Researcher: The target is a ubiquitin-like protease family profile domain-containing protein from Araneoidea, and the binder is a 90-residue minibinder.
Target sequence: MRKFENGIVNLDISTESGTHWVCYYNDPQSDFVEYFDPFGEYKIKGISFSKPSIETYLKSSGKKIIYNTGFLQKFDSVKCGYFCMKYITERNKGNSPARVIYSFTQYPSDHNENSVLNK
Starting binder sequence: QSSLSFPDLRVTRDDDGNLIVEGRLTGVVDDDDVDKIPLPFRTDDGDEVIVRLRRDSSSSSSSYRLIAKVPMRDDDDVDDVVRRALPLIR
How does the starting design sit on the target?

Modeller: No placement can be trusted, so none of its contacts can be described. Every structure and binding outcome discussed here comes from a structure prediction model, not from an experiment.

Researcher: Take L66, in strand 5 of the binder. Does the L66→E variant represent an improvement in binding to the target?

Modeller: No, the prediction is a plain regression. Neither L66 nor E66 has a dependable position against the target, so the contacts offer no reason. The swap replaces an oily side chain with a charged one, but what it would face is unknown. The starting design remains the working design.

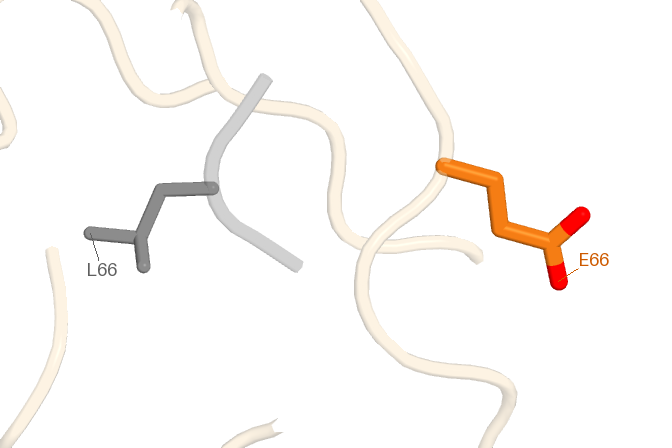
L66→E, with the old side chain in gray and the new one in orange; target residues would be blue, but none is close enough to draw. These views use one predicted model apiece and draw its polar contacts as dashes; some don't hold up in repeat predictions, and the text doesn't count them.

Researcher: Next is P87, in the binder's helix 2. I would like to ask, if you don't mind, whether P87→D is bad news for the binding of the binder.

Modeller: No, it's good news: the predicted gain is large. P87 had no reliable position, whereas D87 rests against the target's S30. A likely reason is that aspartate can hydrogen-bond with a serine, which proline's side chain cannot. D87 is carried forward.

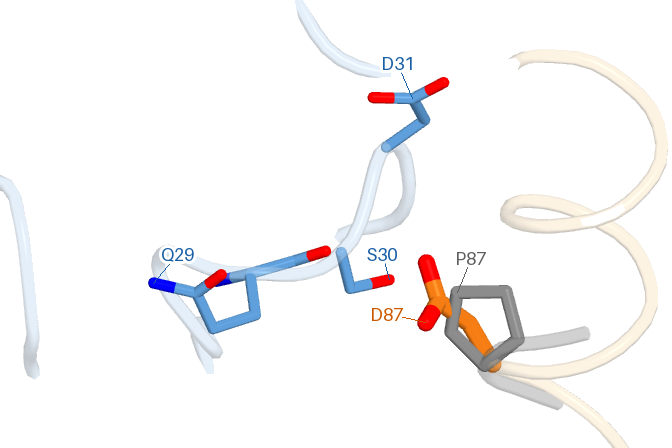
P87→D, shown with the target's Q29, S30 and D31.

Researcher: What happens to binding in a variant with two swaps, L66→E in strand 5 and L88→V in helix 2?

Modeller: It likely goes down, and by a lot. In the working design, L66 lies against the target's Y102. L88 touches the target's F32, and its backbone hydrogen-bonds to S96 and to the backbone of A98. The variant has no trustworthy pose, so none of this can be counted on. A charged glutamate is probably a poor stand-in for leucine beside an aromatic ring, but the pair doesn't show which swap matters. Both leucines stay.

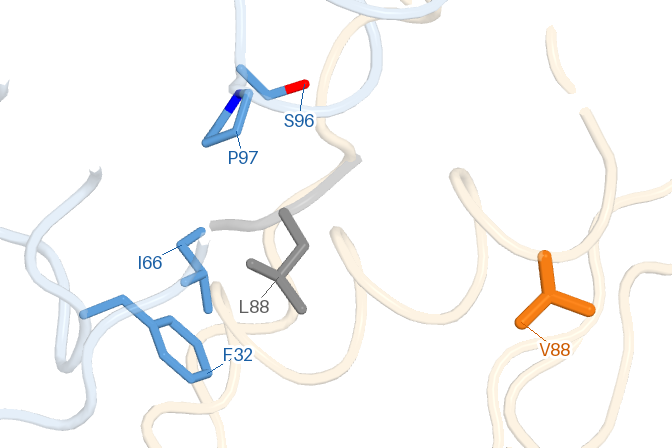
L88→V, shown with the target's F32, I66, S96 and P97.

Researcher: Now L88→V comes with V49→I, in strand 4. Classify the effect of the pair on binding to the target as increased, decreased, or unchanged.

Modeller: Increased, by a plain margin in the predictions. V49 only grazed the target's F32, while I49 sits firmly against it. V88 gives up L88's contact with F32, but its backbone keeps the bonds to S96 and A98. Elsewhere, the binder's L39 gains contact with I101 and Y102, and I37 gains a backbone hydrogen bond to Y102. V29 loses T105 and H111, and P38 loses Q106. Perhaps the larger isoleucine makes up for the smaller valine near F32, though the two aren't separated. Both are carried forward.

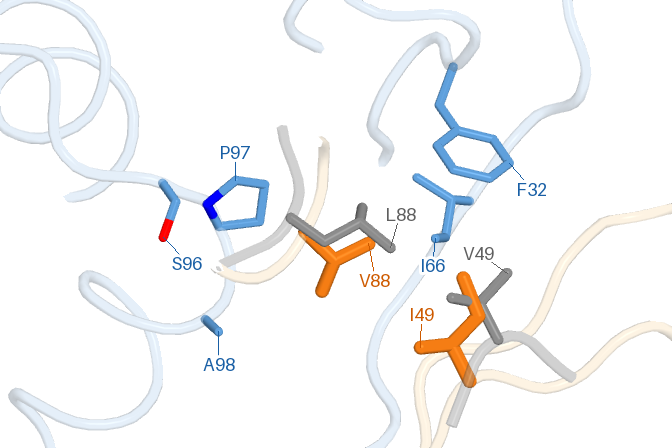
V49→I and L88→V, shown with the target's F32, I66, S96, P97 and A98.

Researcher: D31 is in a binder loop. Does the D31→N variant represent an improvement in binding to the target?

Modeller: No; predicted binding is neither better nor worse. D31 has no lasting contact with the target, and N31 merely brushes T105. The swap removes a negative charge, but with so little contact either way, there is probably little to disturb. The working design keeps D31.

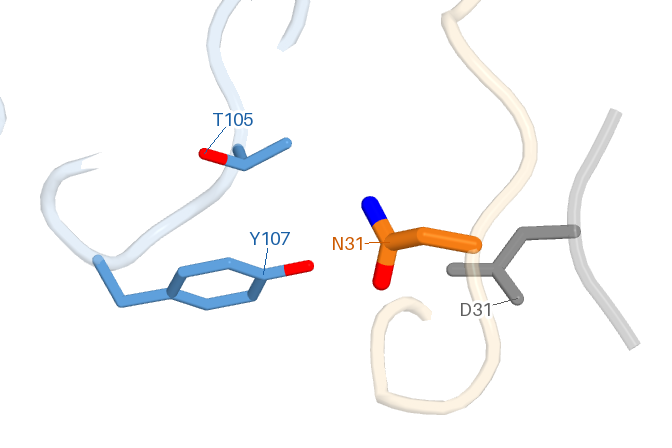
D31→N, shown with the target's T105 and Y107.

Researcher: Back to helix 2. I would like to ask whether D87→H is bad news for the binding of the binder.

Modeller: Yes, it's bad news, with a large predicted loss. D87's side chain hydrogen-bonds to the target's S30 and to the backbone of the target's D31, and it also touches F32. It does this despite the like charge of that D31. With H87 the pose is no longer dependable. Histidine is bulkier and lacks aspartate's negative charge, which may be why it fails to substitute. D87 stays.

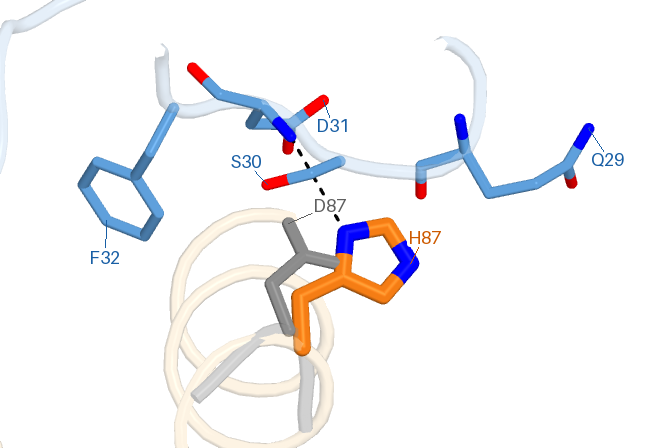
D87→H, shown with the target's Q29, S30, D31 and F32.

Researcher: What happens to binding with three swaps together: L53→V in strand 4, and D87→S and V88→L in helix 2?

Modeller: It likely goes down, again by a lot. L53 touches the target's Y102 and makes a backbone hydrogen bond to it. D87 holds S30 and the backbone of D31, and V88's backbone bonds to S96 and A98. The variant has no reliable pose in which to look for these. Serine is shorter than aspartate and uncharged, so it may offer too little at 87, but no single swap can be blamed. The working design is unchanged.

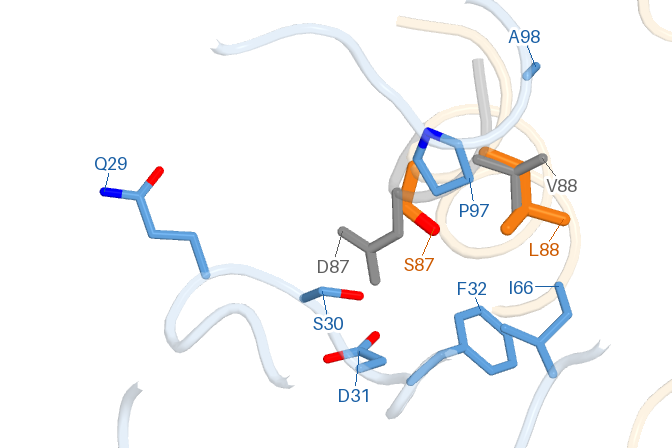
D87→S and V88→L, shown with the target's Q29, S30, D31, F32, I66, P97 and A98.

Researcher: Consider R52→M in strand 4 with L66→W in strand 5. Is the effect on binding increased, decreased, or unchanged?

Modeller: Unchanged, as predicted. M52 skims the target's Y102 much as R52 did. W66 reaches A98, R99 and Y102, where L66 touched only Y102. Meanwhile the binder's L25 loses contact with R99, and R90 loses its backbone hydrogen bond to R99. The broad aromatic ring probably gains surface that is offset by those losses. Neither swap is adopted.

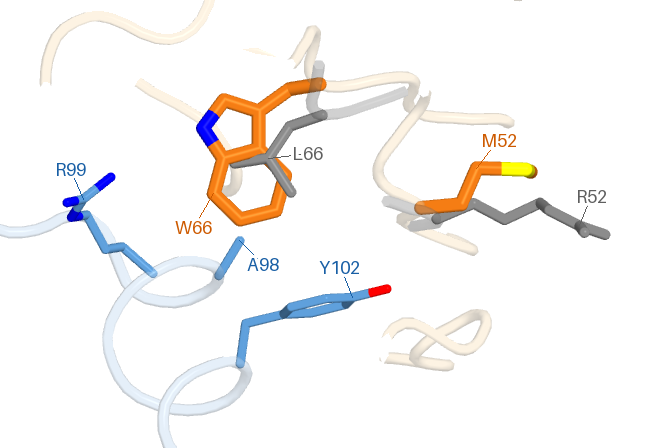
R52→M and L66→W, shown with the target's A98, R99 and Y102.

Researcher: Does a variant with P40→M in strand 3, plus R83→T and I89→Q in helix 2, represent an improvement?

Modeller: No, a large regression is predicted. P40 lightly touches the target's Y67, N68 and T69, R83 forms a salt bridge with the target's D31, and I89's backbone hydrogen-bonds to S96. The variant's pose can't be trusted. Uncharged threonine cannot form that salt bridge, which may contribute, but the three swaps aren't separated. All three original residues stay.

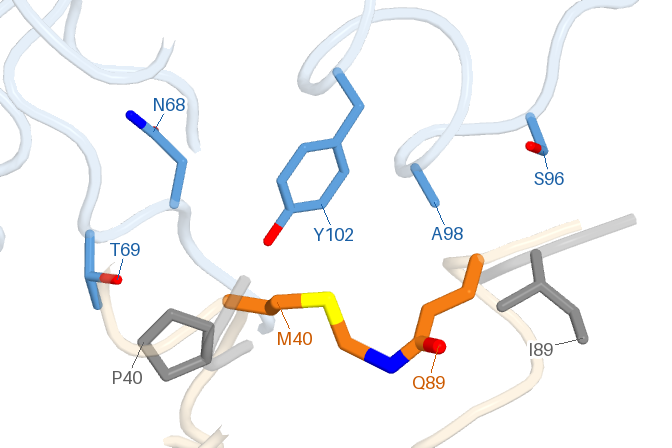
P40→M and I89→Q, shown with the target's N68, T69, S96, A98 and Y102.

Researcher: T43 is in strand 3. Is T43→V bad news for the binding of the binder?

Modeller: Yes, bad news, and the predicted drop is large. T43 lies against the target's F32 and I66, and the variant loses its dependable pose. Valine is similar in size and oilier, so it might seem suited to those neighbors. The contacts don't explain the result. T43 stays.

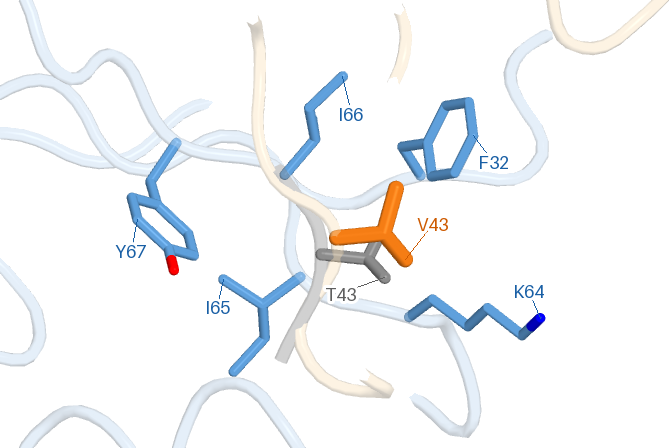
T43→V, shown with the target's F32, K64, I65, I66 and Y67.

Researcher: What happens to binding with L25→R in strand 2, and D30→P and S62→G in loops?

Modeller: It likely goes up, by a plain margin. D30 had no steady contact, while P30 meets the target's S103, F104, T105 and H111. R25 still touches R99, as L25 did, despite the like charge. Position 62 touches nothing before or after. The binder's V34 gains Y102, and R90 loses its backbone bond to R99. Nonpolar proline probably suits the neighborhood of F104 better than charged aspartate, though its share isn't isolated. All three are carried forward.

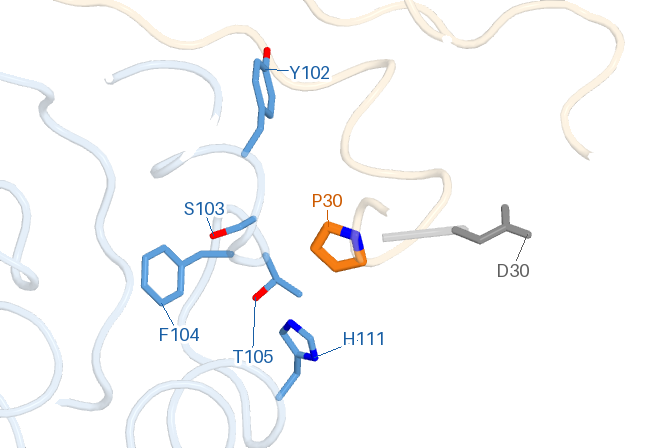
D30→P, shown with the target's Y102, S103, F104, T105 and H111.

Researcher: Now L53→V by itself. Increased, decreased, or unchanged?

Modeller: Decreased, a plain loss in the predictions. V53 still touches the target's Y102 but loses the backbone hydrogen bond to it. L39's backbone gains one there, and V51 gains contact with Y102. T43 loses I66, and L66 loses Y102. Smaller valine probably covers the aromatic ring less well. L53 stays.

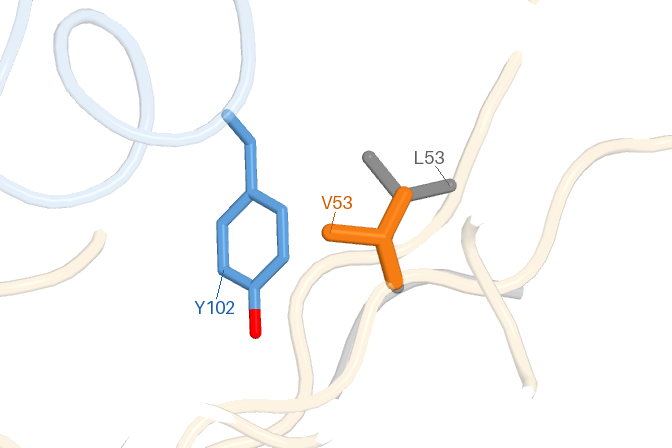
L53→V, shown with the target's Y102.

Researcher: And L66→E alone, on the current working design: does it represent an improvement?

Modeller: No, a large regression is predicted. L66 rests against the target's R99 and Y102, and the glutamate variant has no dependable pose. Glutamate's charge is opposite to R99's, yet that doesn't rescue it; losing the oily contact with Y102 may cost more. L66 stays.

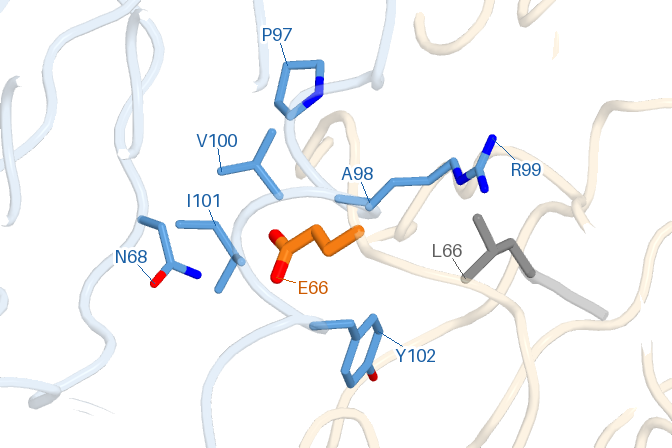
L66→E, shown with the target's N68, P97, A98, R99, V100, I101 and Y102.

Researcher: Would D31→N in the loop, together with L53→V in strand 4, be bad news for binding?

Modeller: Yes, bad news, with a plain predicted loss. D31 now hydrogen-bonds to the target's Y107. N31 touches T105 instead, and the binder's D33 picks up the bond to Y107. V53 again keeps Y102 but not the backbone bond, and P30 loses F104, T105 and H111. L53→V alone already predicts a loss, so it may account for much of this; the share of D31→N is unclear. Neither is adopted.

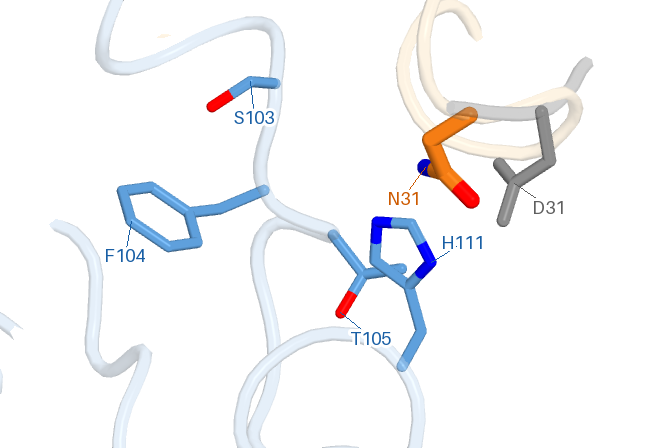
D31→N, shown with the target's S103, F104, T105 and H111.

Researcher: What happens to binding with L39→I in strand 3 and V51→K in strand 4?

Modeller: It likely goes down, by a lot. L39 touches the target's I101, Y102 and Q106, and V51's backbone hydrogen-bonds to Y102. The variant's pose isn't reliable. Putting a long, charged lysine in place of valine is the more drastic change and may be the costlier, but the pair leaves that open. Both original residues stay.

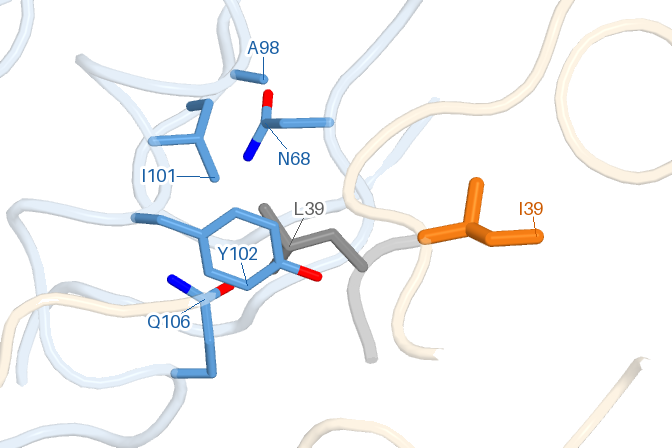
L39→I, shown with the target's N68, A98, I101, Y102 and Q106.

Researcher: Classify the effect of R25→E in strand 2 with D87→E in helix 2.

Modeller: Decreased, by a plain margin in the predictions. E25 only skims the target's R99, despite the opposite charge. E87 keeps its hydrogen bonds to S30 and the backbone of D31 but loses F32. L39 loses Q106, and L53 loses its backbone bond to Y102, while R90 regains one to R99 and V51 gains contact with Y102. Glutamate's extra length may suit position 87 less well, but the two swaps aren't separated. R25 and D87 stay.

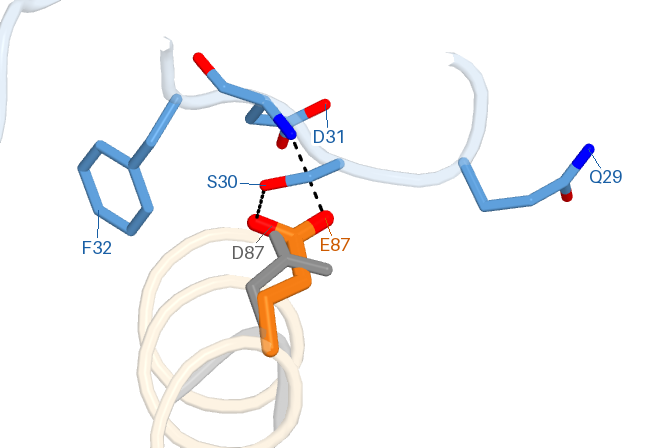
D87→E, shown with the target's Q29, S30, D31 and F32.

Researcher: Which design is the best overall?

Modeller: The working design that gained R25, P30 and G62, which also carries D87, I49 and V88. It is predicted to bind far better than the starting design, with a confident interface.
Final binder sequence: QSSLSFPDLRVTRDDDGNLIVEGRRTGVVPDDDVDKIPLPFRTDDGDEIIVRLRRDSSSSSGSYRLIAKVPMRDDDDVDDVVRRALDVIR

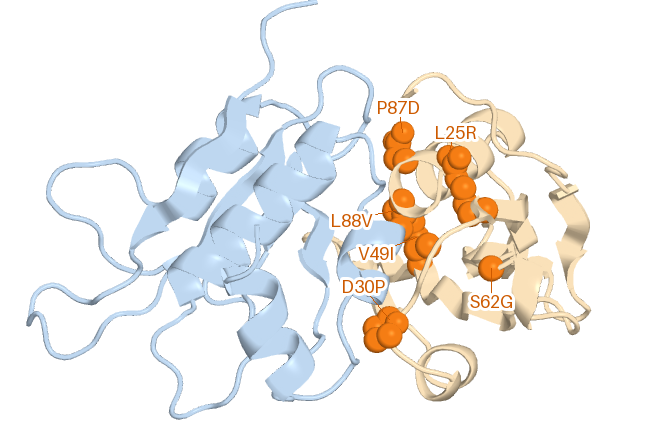
The whole final complex, with the target in pale blue, the binder in pale orange, and the side chains that differ from the start as orange spheres.

Researcher: So what does this target want from a binder?

Modeller: The predictions favor oily side chains around the target's Y102: leucine at 39, 53 and 66. Valine at 53 loses ground on its own. Position 66 seems to accept tryptophan but not glutamate, which fails every time it appears.

Near the target's S30 and D31, they favor a short, negative side chain at 87. Histidine fails alone there; serine and glutamate appear only in losing combinations. R83 adds a salt bridge to the target's D31, and the backbones of V88 and I89 bond to S96.

Around the target's F32, isoleucine at 49 with valine at 88 is favored as a pair. Threonine at 43 is worth keeping, though the reason is unclear. Proline at 30 looks promising beside F104, but it arrived with two other swaps. D45 and D47 form salt bridges with the target's K64, and neither was varied.

What to avoid, then, is charge at 66, a trimmed side chain at 53, and replacing the aspartate at 87.